The target was a UPF0033 domain-containing protein from unclassified Candidatus Bathyarchaeota, an archaeal group; the sequence may be only one domain of it.

Target sequence: MGDTQSKENVLDVRGTICPYPQLKTKVVLDKLGPGENLKILLDDRESANNIRIVIDQLGDTILETTDEDEEITMLIQKSKRDFKSSLKMKLSE

The binder was an antibody Fv, a heavy chain (H:) paired with a light chain (L:). Residues are counted straight along each chain, not by an antibody numbering scheme.

Starting binder, VH and VL: VH: EVQLVESGGGLVQPKGSLKLSCATSGFTFSKYSMHWVRQAPGKDLEWVARIFRKPVNFATYYAASVKDRITISRDDSQSMLYLEMNSLRSEDTAMYYCVRSTGRTDSSWFEFWGQGTTLTVSS VL: EIQMTQTTSSLSASLGDRVTISCRASQDILKYVNWYQQQPDGAVKLLIYYSKKLQSGVPSRFSGSGSGTDYSLTITNLEQEDIATYFCQQDLNLSKTFGGGTKLEIK

Every structure and every outcome here was computed, not measured, so each effect on binding is a prediction read from models.

The site on the target was rich in acids: Asp43 and Asp44 in a loop, Glu46 in a helix, and a run from Asp67 to Glu71. Arg14 and Arg45 supplied positive charge, and Gly15, Thr16, Ile17 and Asn49 completed the surface. In the starting model, the heavy chain lay mostly over the Asp67–Glu71 run, and the light chain over Asp44–Asn49. Each candidate was built on the parent, meaning the best design so far.

### Candidate 1: CDR-H3

The edit was H:Arg104Thr. H:Arg104 made only slight contact with target Glu68 and Asp69.

This candidate came out ahead of the starting design in the prediction and became the parent. H:Thr104 formed a hydrogen bond through its own backbone to target Arg45, and H:Val56 now packed against Arg14. The contacts do not fully explain the gain, but a shorter side chain may have let the loop settle differently.

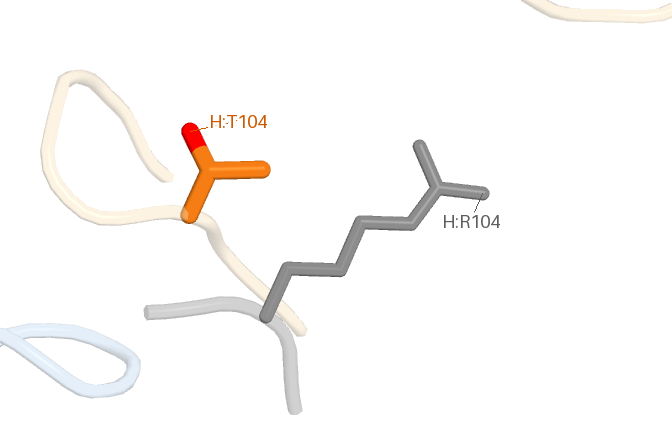
H:Arg104Thr, with the old side chain in gray and the new one in orange; no target residue, which would be blue, is close enough to be drawn. Dashes in these pictures mark polar contacts in a single prediction; some don't hold up in repeat predictions, and the text doesn't count them.

### Candidate 2: CDR-H2

The edit was H:Arg53Thr. H:Arg53 formed a salt bridge with target Glu71.

The edit was predicted to be strongly harmful, and the parent stayed in place. No trustworthy placement of the binder emerged, so new contacts cannot be described. Threonine has no positive charge to pair with Glu71, which probably contributed.

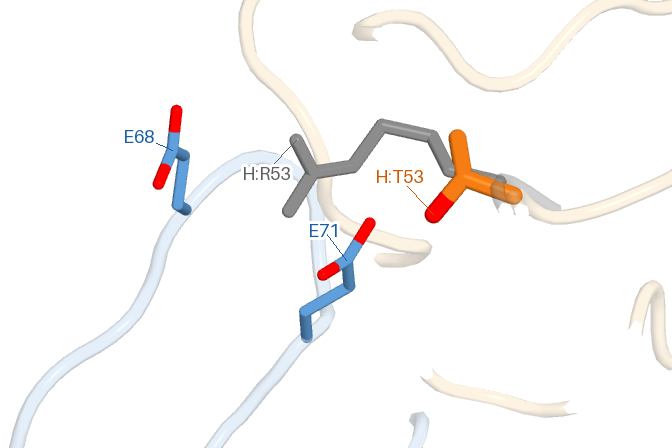
H:Arg53Thr laid onto the parent's pose, near target Glu68 and Glu71.

### Candidate 3: CDR-H1, CDR-H2 and CDR-H3

The edits were H:Ser33Thr/H:Val56Gly/H:Ser108Gly/H:Trp109Asp. H:Ser33 grazed target Asp69, H:Val56 packed on Arg14 and Glu71, and H:Ser108 hydrogen-bonded to Arg45 and Asp69. H:Trp109 had no lasting contact.

Together they brought a large predicted loss, and the parent was kept. H:Gly56 gained a backbone hydrogen bond to Glu71, but H:Gly108 touched nothing consistently, and the unedited H:Arg50 lost its salt bridge with Asp69. Glycine has no side chain to replace serine's hydrogen bonds, a plausible part of the loss, though the group cannot be separated.

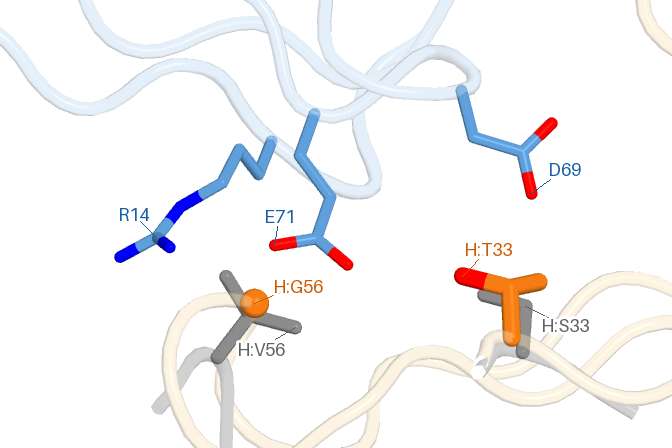
H:Val56Gly and H:Ser33Thr, near target Arg14, Asp69 and Glu71.

### Candidate 4: both chains

The edits were H:Val56Thr/H:Thr102Tyr/L:Tyr32Val/L:Asp91Ser. H:Val56 packed on target Arg14 and Glu71, while H:Thr102 made slight contact with Asp69. L:Tyr32 packed on Arg45, and L:Asp91 formed a salt bridge with it, despite lying near the like-charged Glu70.

This candidate ranked far lower than the parent, which remained. The model could not settle on a binding arrangement. Serine at L:91 removed the negative charge facing Arg45, one likely contributor among four edits.

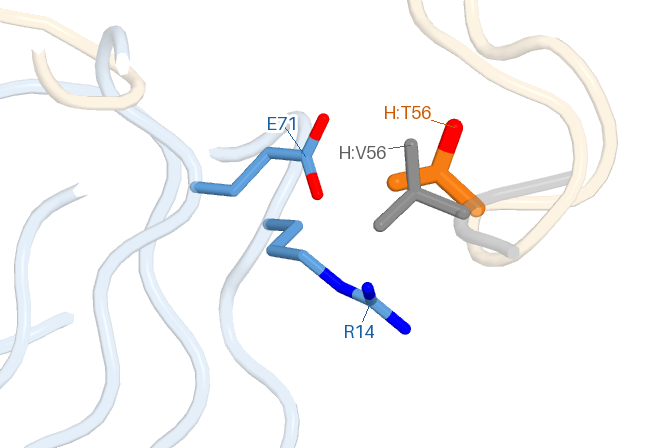
H:Val56Thr laid onto the parent's pose, near target Arg14 and Glu71.

### Candidate 5: both chains

The edits were H:Phe58Tyr/H:Ser101Asp/H:Ser108Gly/L:Lys96Arg. H:Phe58 had no lasting target contact. H:Ser101 hydrogen-bonded to target Asp69, H:Ser108 to Arg45 and Asp69, and L:Lys96 paired with Glu70 while lying near Arg45.

The combination was predicted to impair binding severely, so the parent was unchanged. Its interface was too uncertain to read. H:Asp101 would have put a negative charge beside Asp69, and repulsion there may have mattered.

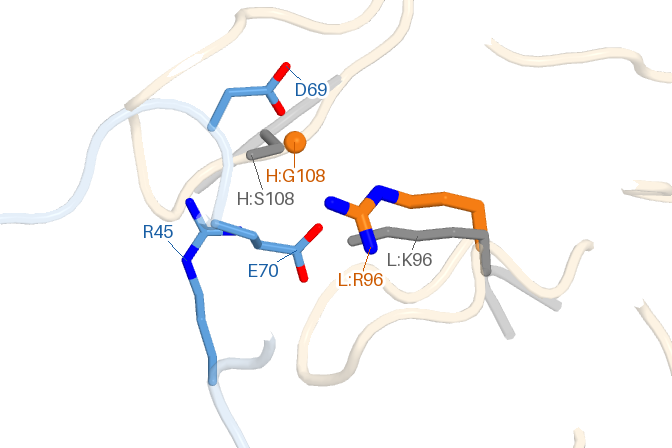
H:Ser108Gly and L:Lys96Arg laid onto the parent's pose, near target Arg45, Asp69 and Glu70.

### Candidate 6: both chains

The edits were H:Phe52Val/L:Leu30Met/L:Tyr32Trp/L:Asn93Asp. H:Phe52 packed on target Glu70 and Glu71, L:Leu30 on Asn49 and L:Tyr32 on Arg45. L:Asn93 hydrogen-bonded to Glu46.

A large predicted loss followed, and the parent stood. With no dependable pose, the blame cannot be divided. One suspect is L:Asp93, which would have set like charge against Glu46.

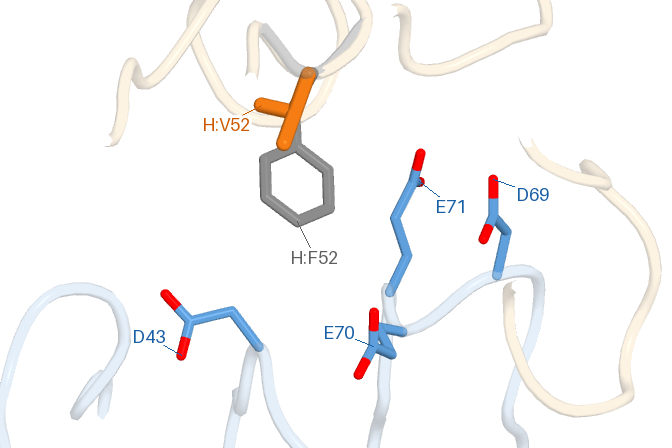
H:Phe52Val laid onto the parent's pose, near target Asp43, Asp69, Glu70 and Glu71.

### Candidate 7: both chains

The edits were H:Phe52Trp/H:Thr102Pro/H:Asp106Glu/L:Tyr32Ser. H:Phe52 packed on target Glu70 and Glu71, and L:Tyr32 on Arg45. H:Thr102 only grazed Asp69, and H:Asp106 had no lasting contact.

In the prediction this candidate came out far behind, leaving the parent as it was. Again, no new contacts could be assigned. L:Ser32 lacked the aromatic ring that had covered Arg45, which may have been part of the problem.

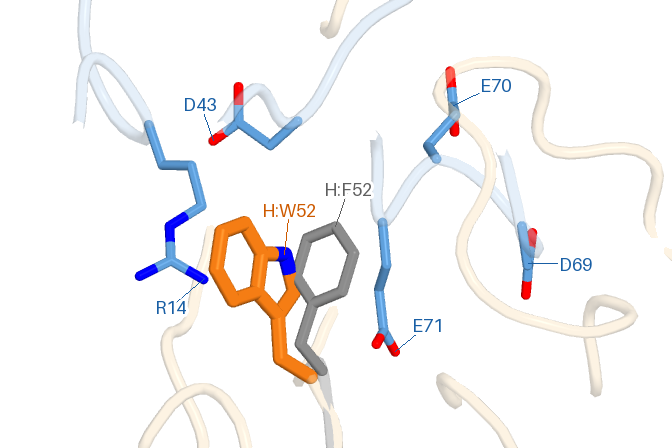
H:Phe52Trp laid onto the parent's pose, near target Arg14, Asp43, Asp69, Glu70 and Glu71.

### Candidate 8: both chains

The edits were H:Gly103Tyr/H:Asp106Asn/L:Leu30Gln/L:Leu94Thr. H:Gly103 had slight contact with target Asp69, and H:Asp106 none that lasted. L:Leu30 packed on Asn49, and L:Leu94 on Asp43 and Asp44.

The set was predicted to be harmful, and the parent was retained. H:Tyr103 did pack on Glu68 and Asp69, H:Asn106 made a backbone hydrogen bond to Arg45, and L:Gln30 hydrogen-bonded to Asn49. Against that, H:Thr104 and H:Ser107 lost their backbone hydrogen bonds to Arg45, and the smaller L:Thr94 made weaker contact, perhaps offsetting the gains.

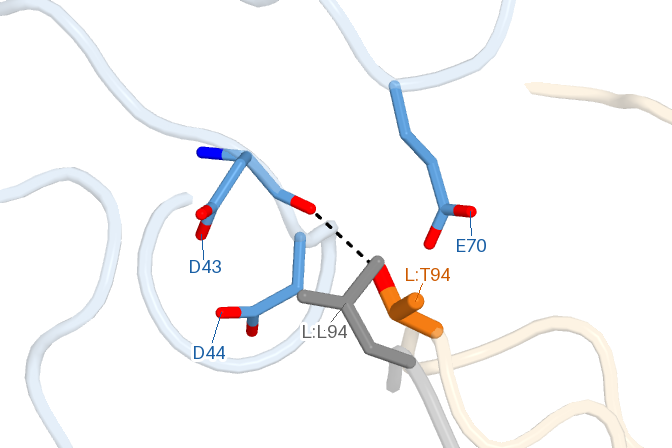
L:Leu94Thr, near target Asp43, Asp44 and Glu70.

### Candidate 9: both chains

The edits were H:Ser101Glu/L:Asn93Ser/L:Leu94Arg/L:Lys96His. H:Ser101 hydrogen-bonded to target Asp69 and L:Asn93 to Glu46. L:Leu94 packed on Asp43 and Asp44, and L:Lys96 paired with Glu70.

This group was predicted to be strongly harmful; the parent held its place. The modelled interface was unreliable. H:Glu101 would have brought negative charge to Asp69, a possible cause that the grouping leaves unproven.

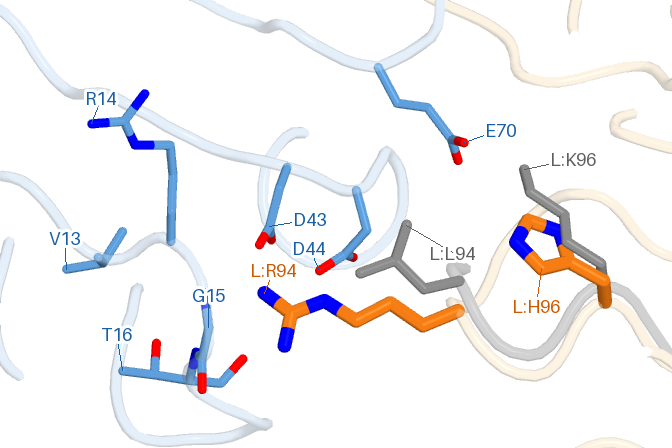
L:Leu94Arg and L:Lys96His laid onto the parent's pose, near target Arg14, Thr16, Asp43, Asp44 and Glu70.

### Candidate 10: CDR-L1

The edit was L:Leu30Arg. L:Leu30 packed on target Asn49.

The prediction showed a large loss from this edit alone, and the parent was not replaced. No clear pose was available to show why. Arginine is longer and charged where leucine was compact and nonpolar, so it may have fitted poorly, even with acidic Glu46 nearby.

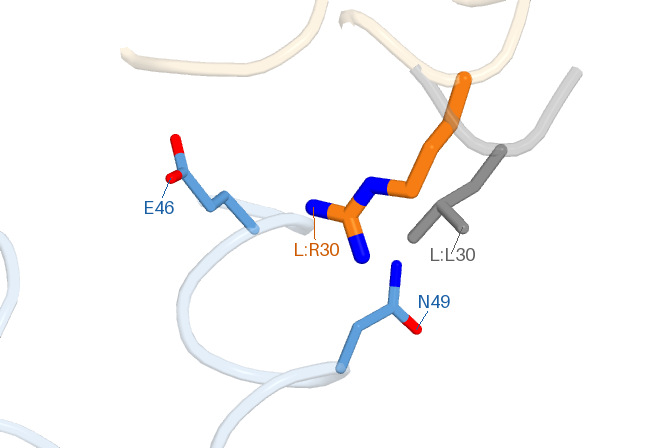
L:Leu30Arg, near target Glu46 and Asn49.

### Candidate 11: CDR-L1 and CDR-L3

The edits were L:Leu30Val/L:Tyr32Trp/L:Leu92Phe/L:Leu94Arg. L:Leu30 packed on target Asn49, L:Tyr32 on Arg45, and L:Leu94 on Asp43 and Asp44. L:Leu92 packed on Arg45 and Glu46 and shared backbone hydrogen bonds with both.

The group was predicted to improve binding, and it became the parent. L:Arg94 formed salt bridges with Asp43 and Asp44 and reached the backbone of Thr16. L:Phe92 kept its earlier contacts and added Asn49; L:Trp32 still covered Arg45, while L:Val30 touched Asn49 only lightly. Positive charge beside two acids probably helped, although L:Leu94Arg had also been in the losing candidate 9.

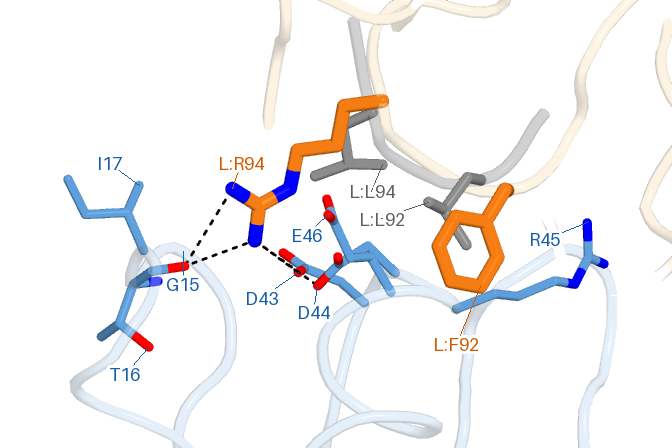
L:Leu92Phe and L:Leu94Arg, near target Thr16, Asp43, Asp44, Arg45 and Glu46.

### Candidate 12: both chains

The edits were H:Arg50Tyr/H:Thr105Pro/H:Ser107Arg/L:Trp32Leu. H:Arg50 formed salt bridges with target Asp69 and Glu70 and hydrogen-bonded to the backbone of Asp69. H:Thr105 and H:Ser107 made slight contacts, and L:Trp32 packed on Arg45.

This candidate ranked far below the parent, which was carried on. The binder's placement was left unresolved. Tyrosine could not replace the charge of H:Arg50, a likely but not isolated factor.

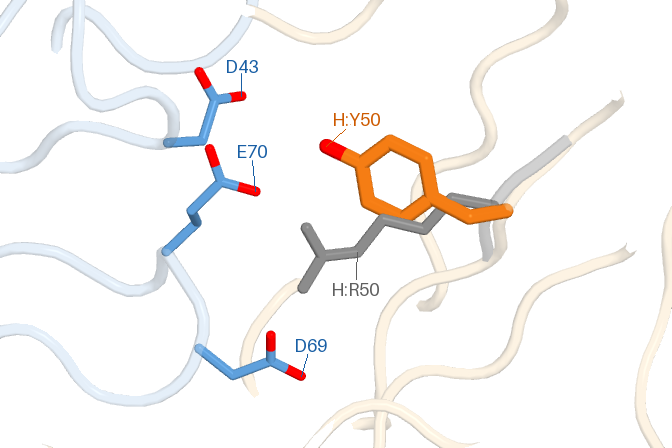
H:Arg50Tyr laid onto the parent's pose, near target Asp43, Asp69 and Glu70.

### Candidate 13: CDR-H3 and CDR-L3

The edits were H:Ser101Thr/H:Thr104Gln/H:Ser108Asn/L:Asn93Ser. H:Ser101 hydrogen-bonded to target Asp69. H:Ser108 hydrogen-bonded to Arg45 and packed on Asp69, L:Asn93 packed on Glu46, and H:Thr104 made only slight contacts.

Here came a predicted gain, and this candidate became the parent. H:Thr101 kept the hydrogen bond and also packed on Asp69, while H:Asn108 preserved both earlier contacts. H:Gln104 lost lasting contact and L:Ser93 touched the target only lightly. Threonine's extra bulk may have helped at H:101, but no edit was tested alone.

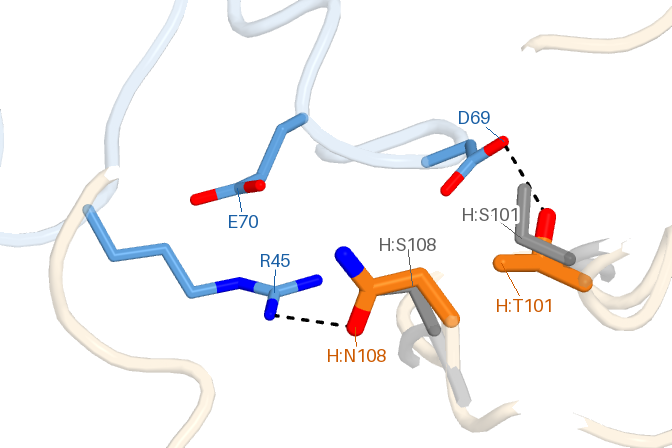
H:Ser108Asn and H:Ser101Thr, near target Arg45, Asp69 and Glu70.

### Candidate 14: CDR-H2

The edit was H:Phe52Asp. H:Phe52 packed on target Asp43, Glu70 and Glu71.

By itself, this edit was predicted to impair binding greatly, so the parent remained. No firm contacts could be read. Aspartate would have replaced an aromatic ring with negative charge among three acids, so repulsion is a reasonable inference.

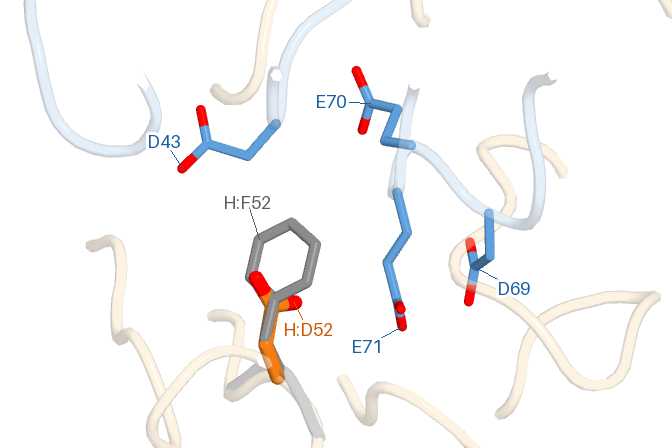
H:Phe52Asp laid onto the parent's pose, near target Asp43, Asp69, Glu70 and Glu71.

### Candidate 15: CDR-L1

The edit was L:Gln27Arg. L:Gln27 hydrogen-bonded to target Glu46.

The edit was predicted to be harmless, ranking about level with the parent, and was not carried forward. L:Arg27 exchanged the hydrogen bond for a salt bridge with Glu46. The two interactions may have been roughly equivalent here.

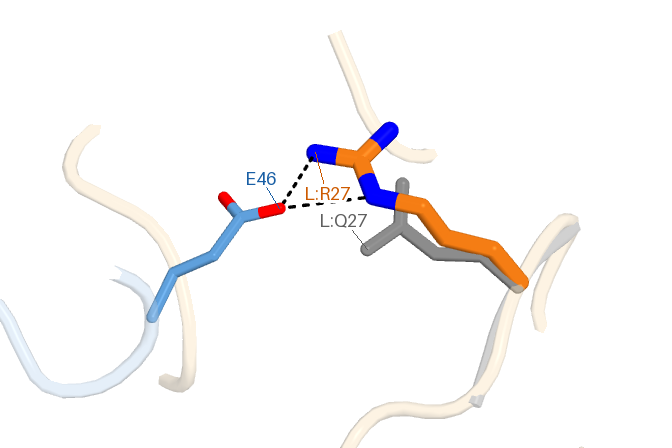
L:Gln27Arg, near target Glu46.

### Candidate 16: both chains

The edits were H:Arg50Leu/H:Arg53Val/H:Val56Tyr/L:Gln27Pro. H:Arg50 paired with target Asp69 and Glu70, and H:Arg53 with Glu71. H:Val56 packed on Glu71, and L:Gln27 hydrogen-bonded to Glu46.

Predicted binding suffered a large loss, and the parent was left standing. The new interface could not be defined. Removing two positive charges from an acidic surface is the likeliest contributor, though not a proven one.

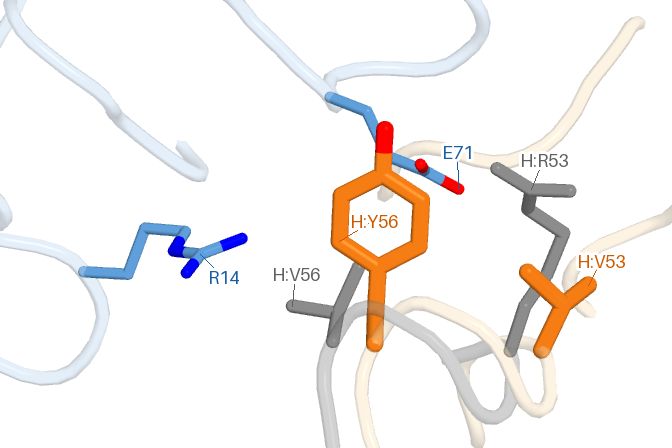
H:Val56Tyr and H:Arg53Val laid onto the parent's pose, near target Arg14 and Glu71.

### Candidate 17: both chains

The edits were H:Phe52Leu/L:Asp91Glu/L:Phe92Leu/L:Arg94Phe. H:Phe52 packed on target Asp43, Glu70 and Glu71. L:Asp91 paired with Arg45, L:Phe92 packed on Arg45, Glu46 and Asn49, and L:Arg94 paired with Asp43 and Asp44.

The candidate fell far behind in the prediction and did not displace the parent. No reliable contacts replaced the old ones. L:Phe94 could not supply arginine's charge to the two aspartates, which may explain part of the loss.

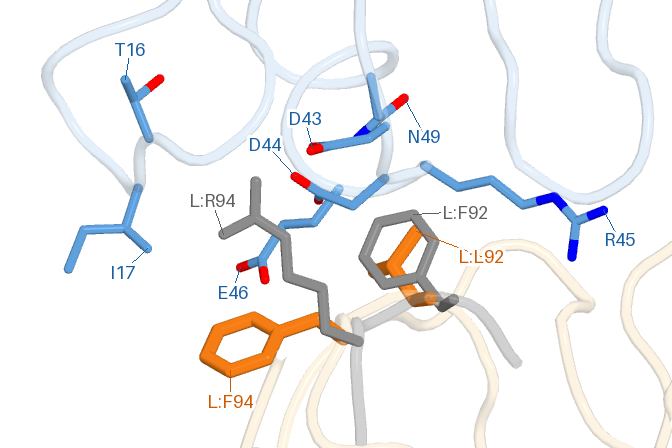
L:Phe92Leu and L:Arg94Phe, near target Thr16, Asp43, Asp44, Arg45, Glu46 and Asn49.

### The overall best and what the target wants

Candidate 13 was the best overall and ranked far higher than the starting design in the prediction.

Final binder, VH and VL: VH: EVQLVESGGGLVQPKGSLKLSCATSGFTFSKYSMHWVRQAPGKDLEWVARIFRKPVNFATYYAASVKDRITISRDDSQSMLYLEMNSLRSEDTAMYYCVRTTGQTDSNWFEFWGQGTTLTVSS VL: EIQMTQTTSSLSASLGDRVTISCRASQDIVKWVNWYQQQPDGAVKLLIYYSKKLQSGVPSRFSGSGSGTDYSLTITNLEQEDIATYFCQQDFSRSKTFGGGTKLEIK

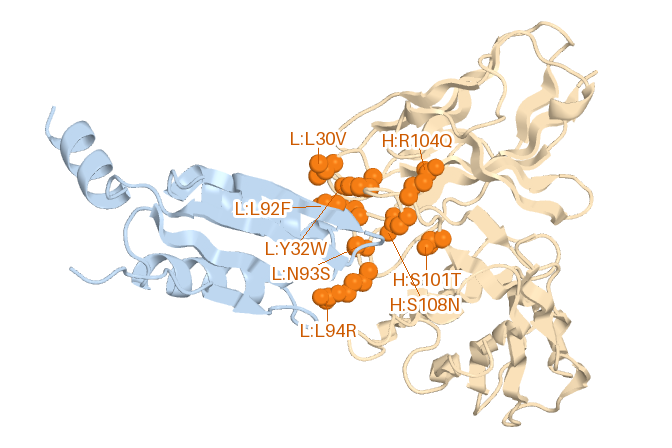
The whole final complex, with the target in pale blue, the binder in pale orange, and the side chains that differ from the start as orange spheres.

The predictions favor a binder that answers the target's acids with positive charge. H:Arg53, facing Glu71, has the clearest support, since its loss alone was very harmful. H:Arg50, facing Asp69 and Glu70, and L:Lys96, facing Glu70, appear important too, but their replacements were tested only in groups. L:Arg94 suits Asp43 and Asp44 in the final design, despite its mixed record across groups.

At H:52, keep phenylalanine: aspartate failed alone, and valine, tryptophan and leucine all appeared in losing groups. Aromatic residues also suit L:32 and L:92, near Arg45, though that evidence is shared with other edits. L:Asp91 is worth keeping as Arg45's charge partner.

At H:101 and H:108, small or medium polar residues fit best. Acids at H:101 and glycine at H:108 appeared only in losing groups. L:30 favors a compact nonpolar residue and should not be arginine, while L:27 tolerates either glutamine or arginine. Above all, avoid placing negative charge against the acidic surface or removing the arginines that meet it.